Scientist: The target is an NADP-dependent oxidoreductase domain-containing protein from Actinomycetes: MPEQQARRVPGTDIPLEAITLGTSALGREPGGERLARELVSGRFRQLDTSNEYAGGRSETLIGQVIGDGVTVFSKADRDPGTGVFDGDRVMRSFEETISRLGVSTLPVYHLHDPFTITVREAMAPGGAVPALVALREQGLVGAIGIAAAGGTLVEDYIRTGAFDAVLTHNRYTLVDRSAEDILRLATERRMLVFNAAPFGGGILSGSPRHASRYGYRPISPEFGRHVEKVRELCERWGVALPAAALHFSLREPRVHSTVVGITSVERLKALDALVDAVIPDGFWEELEALGAPPPSPVD

The starting design is an 84-residue minibinder: GMTAKEYILSIFDLSEEIRKKFSDYLEGLAEEFSDTYELYENVPEYPDGDMTEENVKSNILNRIFRVVRKFEEKYGVKLKIINV

Structure prediction before any mutation:
Amino acid sequence: MPEQQARRVPGTDIPLEAITLGTSALGREPGGERLARELVSGRFRQLDTSNEYAGGRSETLIGQVIGDGVTVFSKADRDPGTGVFDGDRVMRSFEETISRLGVSTLPVYHLHDPFTITVREAMAPGGAVPALVALREQGLVGAIGIAAAGGTLVEDYIRTGAFDAVLTHNRYTLVDRSAEDILRLATERRMLVFNAAPFGGGILSGSPRHASRYGYRPISPEFGRHVEKVRELCERWGVALPAAALHFSLREPRVHSTVVGITSVERLKALDALVDAVIPDGFWEELEALGAPPPSPVD
Amino acid sequence: GMTAKEYILSIFDLSEEIRKKFSDYLEGLAEEFSDTYELYENVPEYPDGDMTEENVKSNILNRIFRVVRKFEEKYGVKLKIINV
């Protein structure tokens, strides 16, 4: 927002937008062609995908609708059968991605969920990271990023100094500050920061159907009491819980784009209203007065 | 489906000796990580779009591979991945 420097889509003059649409669900069900068309038909012009999403179907569907004014970020993935994630696999993953998308370059390409290799293996000659660096040096990728579930693992990759971008998820929300060290480390290194899953996997969506979990984990009574305090605060201020959840991420100066997962056209339309919501400054002051959130369930 | 322990063991090419050690190691962790085992077996649907089955599996795999790294260190072995 106005307190931070404007960012550009890496390797371009295009302003980076505050919202990126996440596409991990795209292609999992029949009829994904309609959703793909809708993703690029409205106000949102940035998409996040991955080589592995829906077995490659996500990238393929996006490739059918990608055109001028649409920016797509993707991720290199391990071999799905063997878990191999060396430099040769990164190169094959990239070739698959650009073929499916119908592009020759990518502004951001992340090392995605590198759980089957160690940081040392990833950084070694012939490893995943030298391959990503080579793609960037050849001008095929504007920035290389690290996108993974584990907070400590992400911090370790940031500390290598090799990465231009980071994507963290489910760890920086209204009720969770566990990504604080990631944000601090990335900011110190002037990295591009994506914050994904601002709704805690649904608990911050306002739907009672999702009240017992944060991300994939059941919640403790202590965590549940904190969520309740936040929900009650929203009620006192007349603020929709999901609007507060989204704007918590959007207002963070260290976050350059918030990634919102989209499963349906209905979800996409709902996002428009959430973006336009105005959250009073007093709400944020009272949120901070609730104190530090309890330990995150996702750790 | 396959239990979480059965899945974790299936990832690797294991000798009978290493399989028994790793199986016992995983069993010794069951109470500490029972929610992880339950979640793998019963991955919930998240219709609001922030989490998909793939995202949930990825978080579970992260925890699994941290356990694998500790086992490898304890027993001085490197487990060969054959299925993920």

Where do they meet?

Colleague: The binder's loop around positions 44–52 lies against target F199, G201 and their neighbours. Its fourth helix runs past target R28, Y216, D113 and F115, and its tail reaches target T116 and G81. These structures and all the binding outcomes are predictions, with no experimental data behind them.

Scientist: Is the D50E/E54D/N59D mutant a poorer binder than the start?

Colleague: No, it is predicted to bind better and becomes the incumbent, our best design so far. The longer E50 hydrogen-bonds to the backbone of target F199, G200 and G201, where D50 bonds only to F199. In helix 4, D59 gains a hydrogen bond to target Y216 and a salt bridge to R217, while D54 keeps the bridge to target R28. Either gain could account for the result.

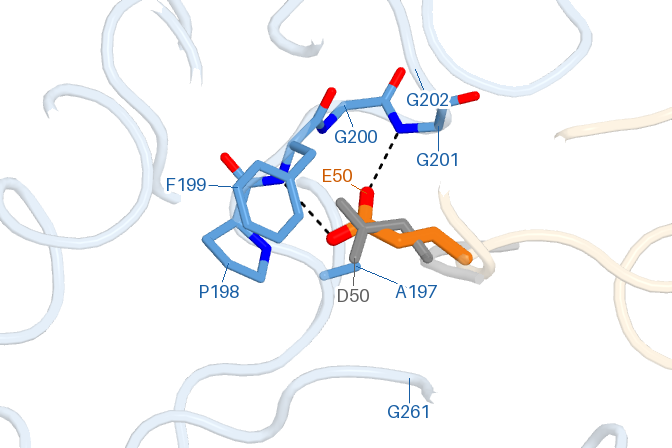
Binder D50E near target F199, G200 and G201, with the old side chain gray, the new one orange and target residues blue. In every panel, a dashed line is a polar contact in that particular model; the description keeps to bonds found in a majority of the models.

Scientist: Would you classify binding with L39Q/M51Q/F65H as increased, decreased or unchanged?

Colleague: Greatly decreased in the prediction. In the incumbent, L39 of helix 3 and loop residue M51 rest against target Y216, while F65 of helix 4 covers target F115 and T116. The mutant has no reliable placement, but making all three more polar plausibly weakens both hydrophobic patches.

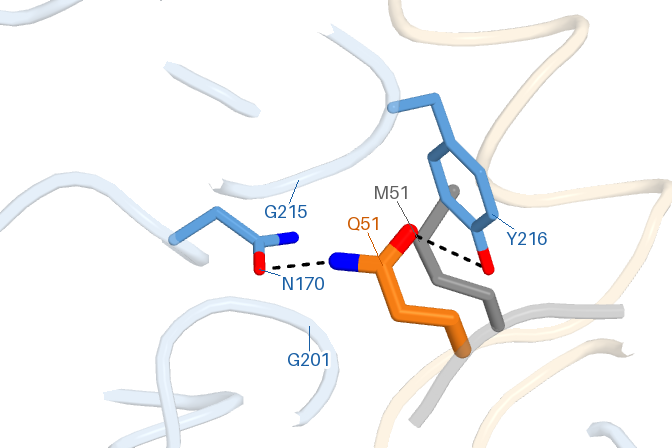
Binder M51Q with target N170, G201, G215 and Y216.

Scientist: Is D48Q/E50M expected to keep, gain or lose binding?

Colleague: Likely to lose it. In the loop, Q48 makes fuller contact with target R267, and M50 still lies against target F199. Methionine's side chain cannot replace glutamate's hydrogen bonds to the target backbone, however, which is the probable cost.

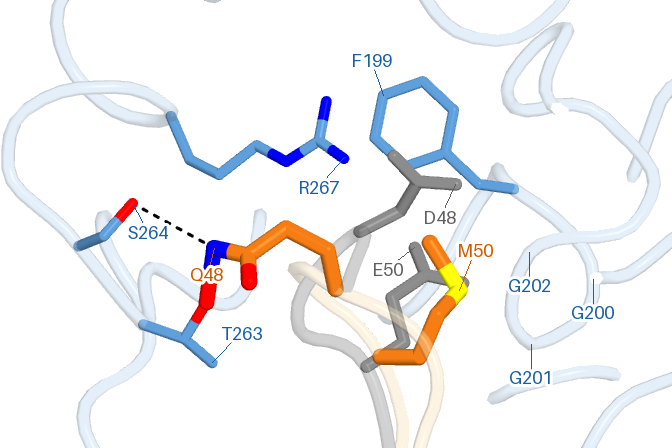
Binder D48Q/E50M with target F199, G201, G202 and R267.

Scientist: Does R63K/N83T bind more poorly than the incumbent?

Colleague: Yes, it is predicted to be far poorer. Binder R63, in helix 4, lies against target R217 despite their like charges, while N83 in the tail only grazes target G81. Arginines can stack their flat ends in a way lysine cannot, but with two substitutions and no dependable mutant structure, that explanation is a guess.

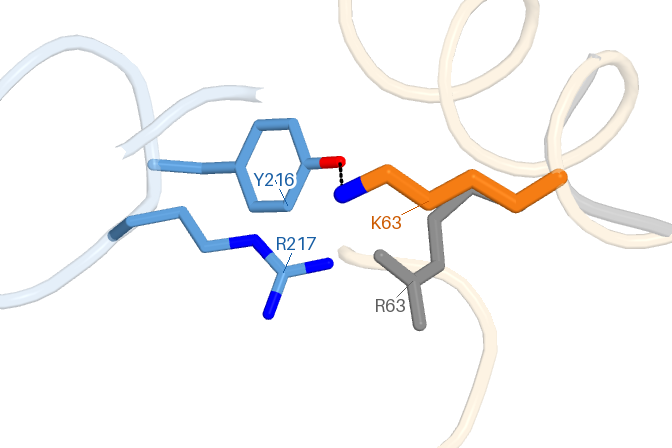
Binder R63K with target Y216 and R217.

Scientist: How would you classify the effect of D48S?

Colleague: Predicted binding is about unchanged, so the incumbent stays. Both aspartate and serine only brush the target near R267, suggesting that this loop position does not need its charge.

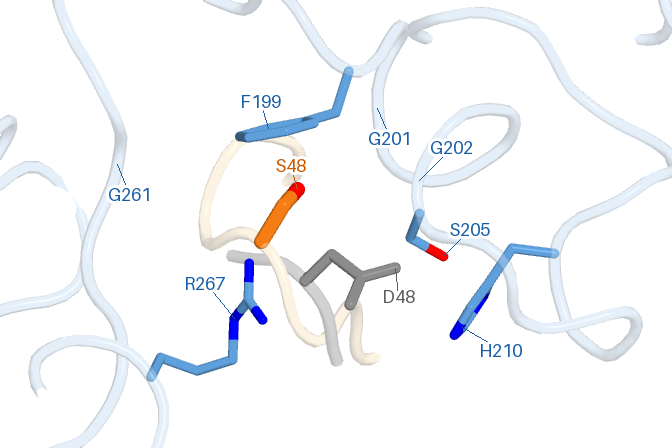
Binder D48S with target G201, G202, H210 and R267.

Scientist: Should Y46S keep, gain or lose binding?

Colleague: It is likely to gain, and becomes the incumbent. Binder Y46 lies against target G215 and Y216 and hydrogen-bonds to the G215 backbone, whereas serine hardly reaches the target. Binder D54 regains a hydrogen bond to the backbone of target A54, but D59 loses its bridge to target R217. These contacts do not explain the improvement; perhaps a smaller residue lets the loop settle more easily.

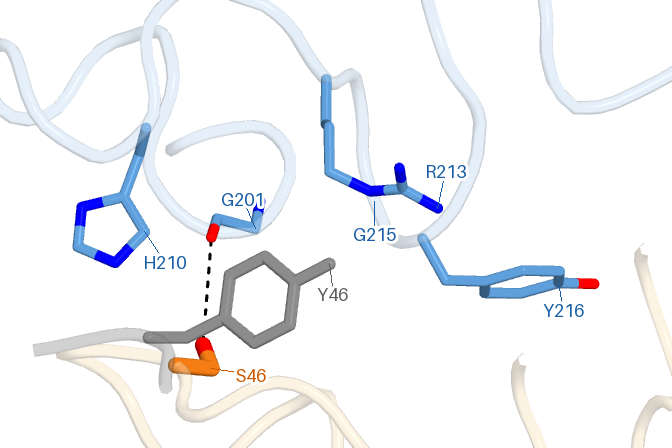
Binder Y46S with target G201, G215 and Y216.

Scientist: Is E45S/I81V a poorer binder than this incumbent?

Colleague: Yes, poorer in the prediction. Loop position 45 has no lasting target contact with either residue. In the tail, I81 sits against target T116, which the shorter valine scarcely reaches, so lost packing there is the likelier cause.

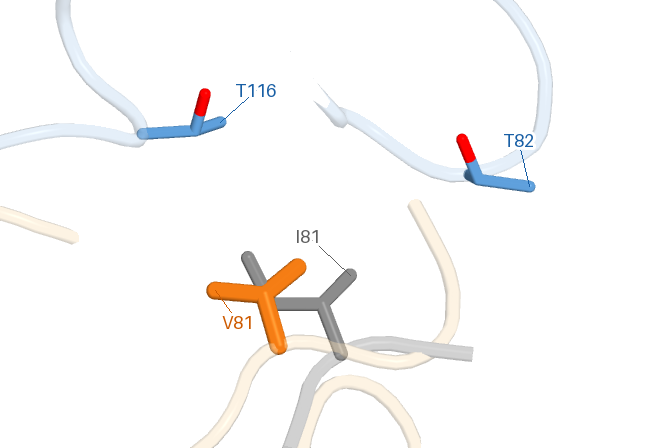
Binder I81V with target T82 and T116.

Scientist: Is binding increased, decreased or unchanged with E50R/V84R?

Colleague: It is predicted to fall sharply. The incumbent's E50 tucks against target A197 and bonds to the G201 backbone, while its terminal V84 lies along target G81, T82 and G83. No trustworthy complex emerges for the mutant. A long, positive arginine may be ill suited to a backbone site that accommodates an acid, though the tail substitution could also contribute.

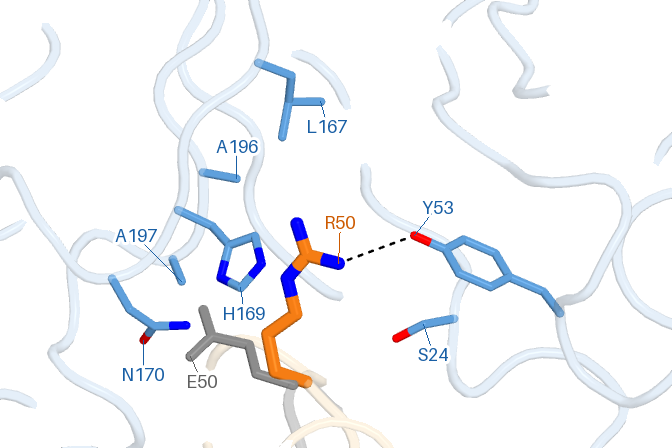
Binder E50R with target S24, Y53, N170 and A197.

Scientist: Would you expect N62F/N83Q to keep, gain or lose binding?

Colleague: It is likely to gain, and both substitutions carry forward. In helix 4, N62 touches only target F115, while phenylalanine also covers target A149 and G150, a largely nonpolar surface suited to a ring. Binder position 83 remains at the fringe, so F62 looks the more probable contributor.

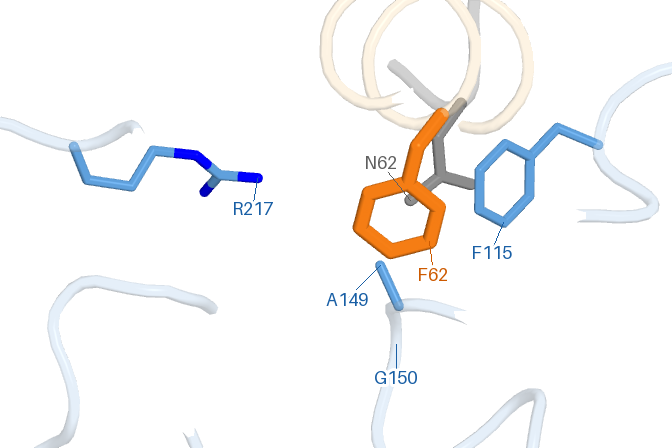
Binder N62F with target F115, A149 and G150.

Scientist: Is F62I/K78R poorer than the new incumbent?

Colleague: Yes, its computed binding is far poorer. Binder I62 still reaches target F115 and A149 and adds D113 and L153, but loses G150. In the binder's closing loop, R78 preserves the salt bridge to target E121. Binder G49 and E50 also lose backbone hydrogen bonds to target S24 and Y216, although E50 gains other bonds. A branched side chain may replace a flat ring badly, but the contacts do not clearly explain so large a drop.

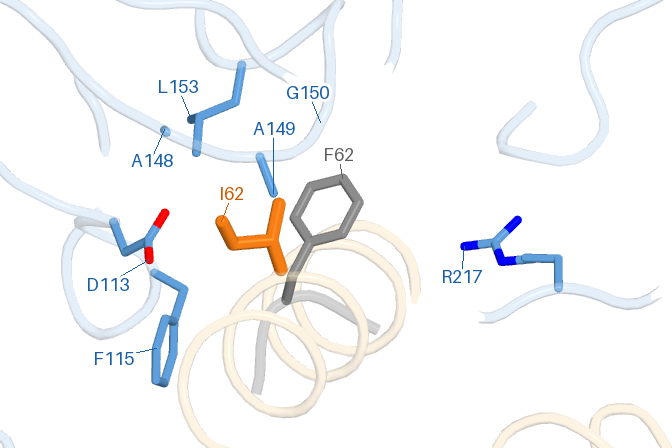
Binder F62I with target D113, F115, A149, G150 and L153.

Scientist: How do you classify F62N alone?

Colleague: Predicted binding decreases. Asparagine retains contact with target F115 but gives up A149 and G150. Since binder Q83 is still present, this reversal isolates position 62 and supports a benefit from the ring.

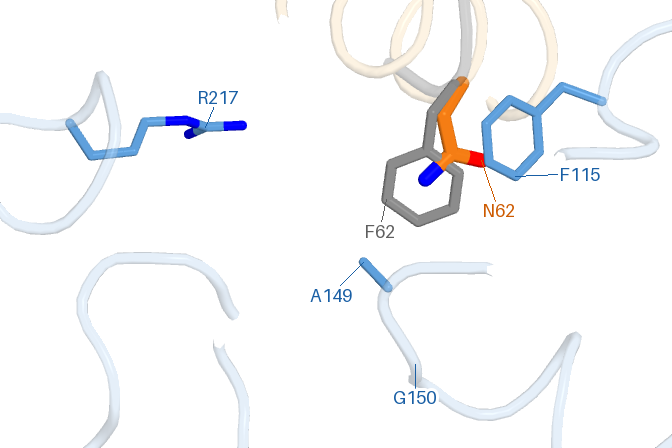
Binder F62N with target F115, A149 and G150.

Scientist: Is P47Y/S58M likely to keep, gain or lose binding?

Colleague: Likely to lose a great deal. In the loop, Y47 spreads beyond proline's contacts to reach target F199 and S205, though a backbone hydrogen bond to target T263 goes. In helix 4, S58 hydrogen-bonds to target R78 and D113, and methionine forfeits both bonds. Putting a bulky nonpolar group beside those charges may be the problem, but this mutant cannot separate the two substitutions.

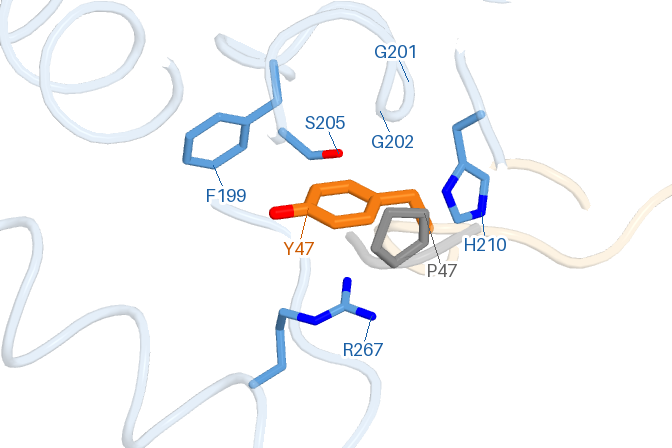
Binder P47Y with target F199, S205, H210 and R267.

Scientist: Is D48Q/G49W a poorer binder than the incumbent?

Colleague: No, it is predicted to be roughly equivalent, and is not retained. The binder loop shifts: W49 occupies the site by target G202, H210 and R267, while P47 moves from there to target A25 and E29. Exchanging one occupant for another may leave little net benefit.

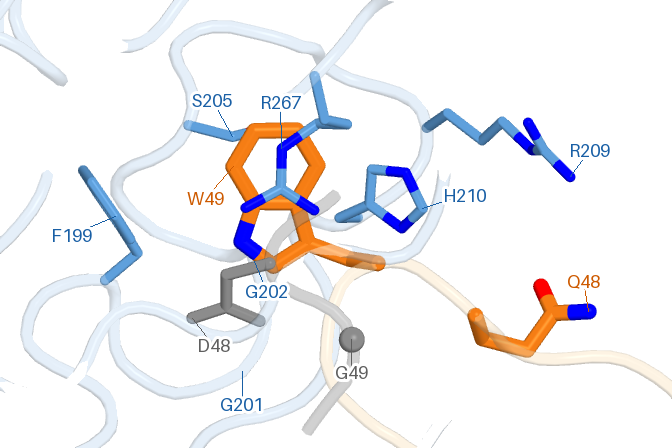
Binder D48Q/G49W with target F199, G202, H210 and R267, the old binder overlaid on the new pose.

Scientist: Does Q83N increase binding, decrease it or leave it unchanged?

Colleague: Modelled binding is essentially unchanged, and Q83 stays. Either amide only skims target G81 and T82. Together with the reversal at binder position 62, this credits the earlier paired gain to N62F.

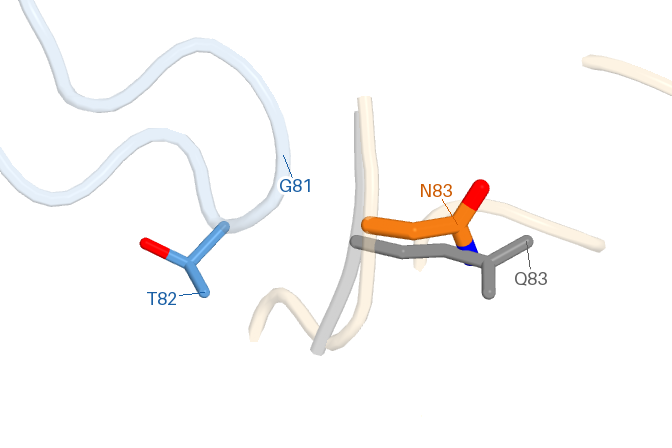
Binder Q83N with target G81 and T82.

Scientist: What is expected of D59T/R69D: keeping, gaining or losing binding?

Colleague: A large loss is likely. Both positions are in helix 4, where D59 meets target Y216 and pairs with R217, and R69 rests on target T118. The mutant cannot be placed with confidence. Removing one acid and introducing another in the vicinity of target E121 could each do harm.

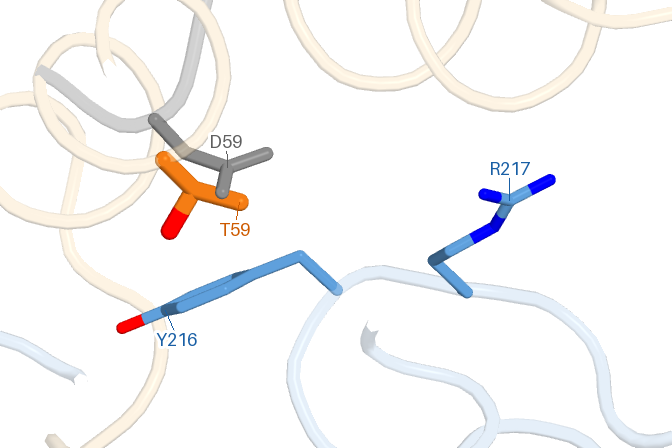
Binder D59T with target Y216 and R217.

Scientist: Is P47L a poorer binder?

Colleague: No, it is about equivalent in the prediction, so proline stays. Leucine keeps the contact with target H210 and the backbone hydrogen bonds to target T263 and R267. The loop apparently does not depend on proline's rigidity.

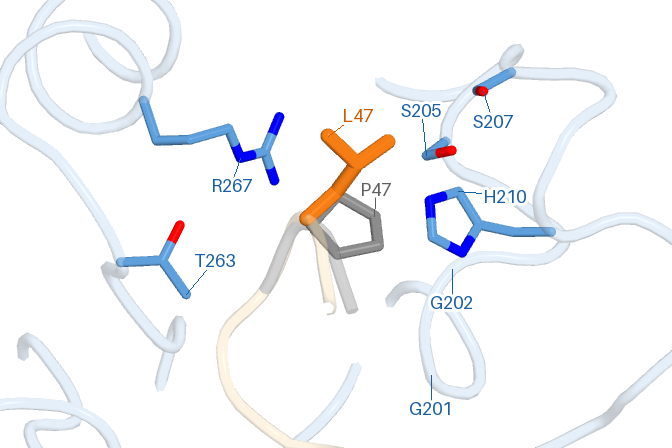
Binder P47L with target H210, T263 and R267.

Scientist: How would you classify P47Y/F62Y?

Colleague: Predicted binding increases, and this becomes the incumbent. Binder Y47 adds packing against target F199, S205 and R267, while Y62 covers target F115, A149 and G150 just as phenylalanine does. The broader contact of Y47 may explain the gain, though neither substitution is isolated. Its presence here also points to S58M as the likely liability in P47Y/S58M.

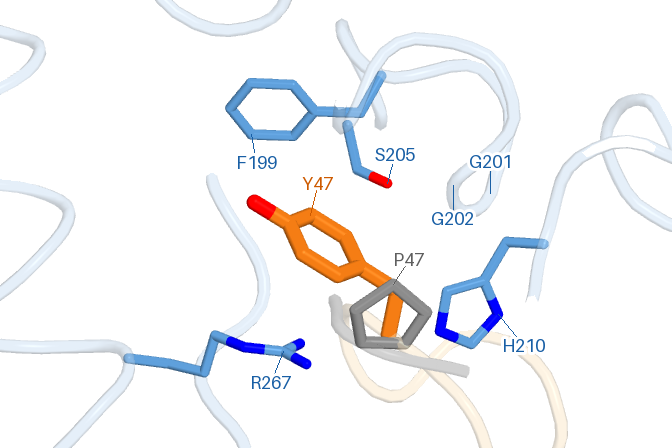
Binder P47Y with target F199, G202, S205, H210 and R267.

Scientist: Which design ranks best overall?

Colleague: That one, which carries Y46S/P47Y/D50E/E54D/N59D/N62Y/N83Q relative to the start. It is predicted to bind far better than the start, with a confidently modelled interface.

Its sequence is: GMTAKEYILSIFDLSEEIRKKFSDYLEGLAEEFSDTYELYENVPESYDGEMTEDNVKSDILYRIFRVVRKFEEKYGVKLKIIQV

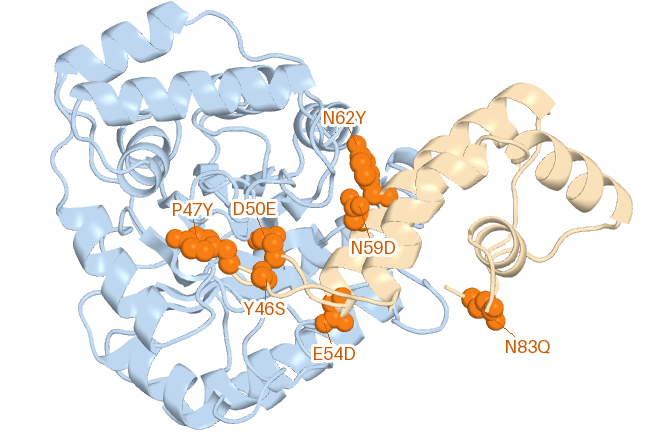
The final complex, with the target pale blue, the binder pale orange and side chains that differ from the start as orange spheres.

Scientist: What does this target want from a binder?

Colleague: The best-isolated preferences in the predictions are an aromatic ring at binder position 62, over target F115, A149 and G150, and serine rather than tyrosine at binder position 46. Combined substitutions also favor binder Y47 beside target H210, E50 by the target's glycine-rich loop, and D54 and D59 near target R28 and R217.

The predictions further favor keeping small, polar S58 beside target R78 and D113, along with the binder's hydrophobic M51 on target Y216, and F65 and I81 around target T116. Binder L39, R63, R69, K78 and V84 also contact the target and seem worth preserving, though all these rest on mutants with several substitutions. Binder positions 48 and 83 are more forgiving. The changes to avoid, as far as the predictions show, are making the hydrophobic contacts polar or smaller, replacing the ring at 62 with asparagine or isoleucine, adding bulk at 58, and putting a nonpolar or positive side chain at 50.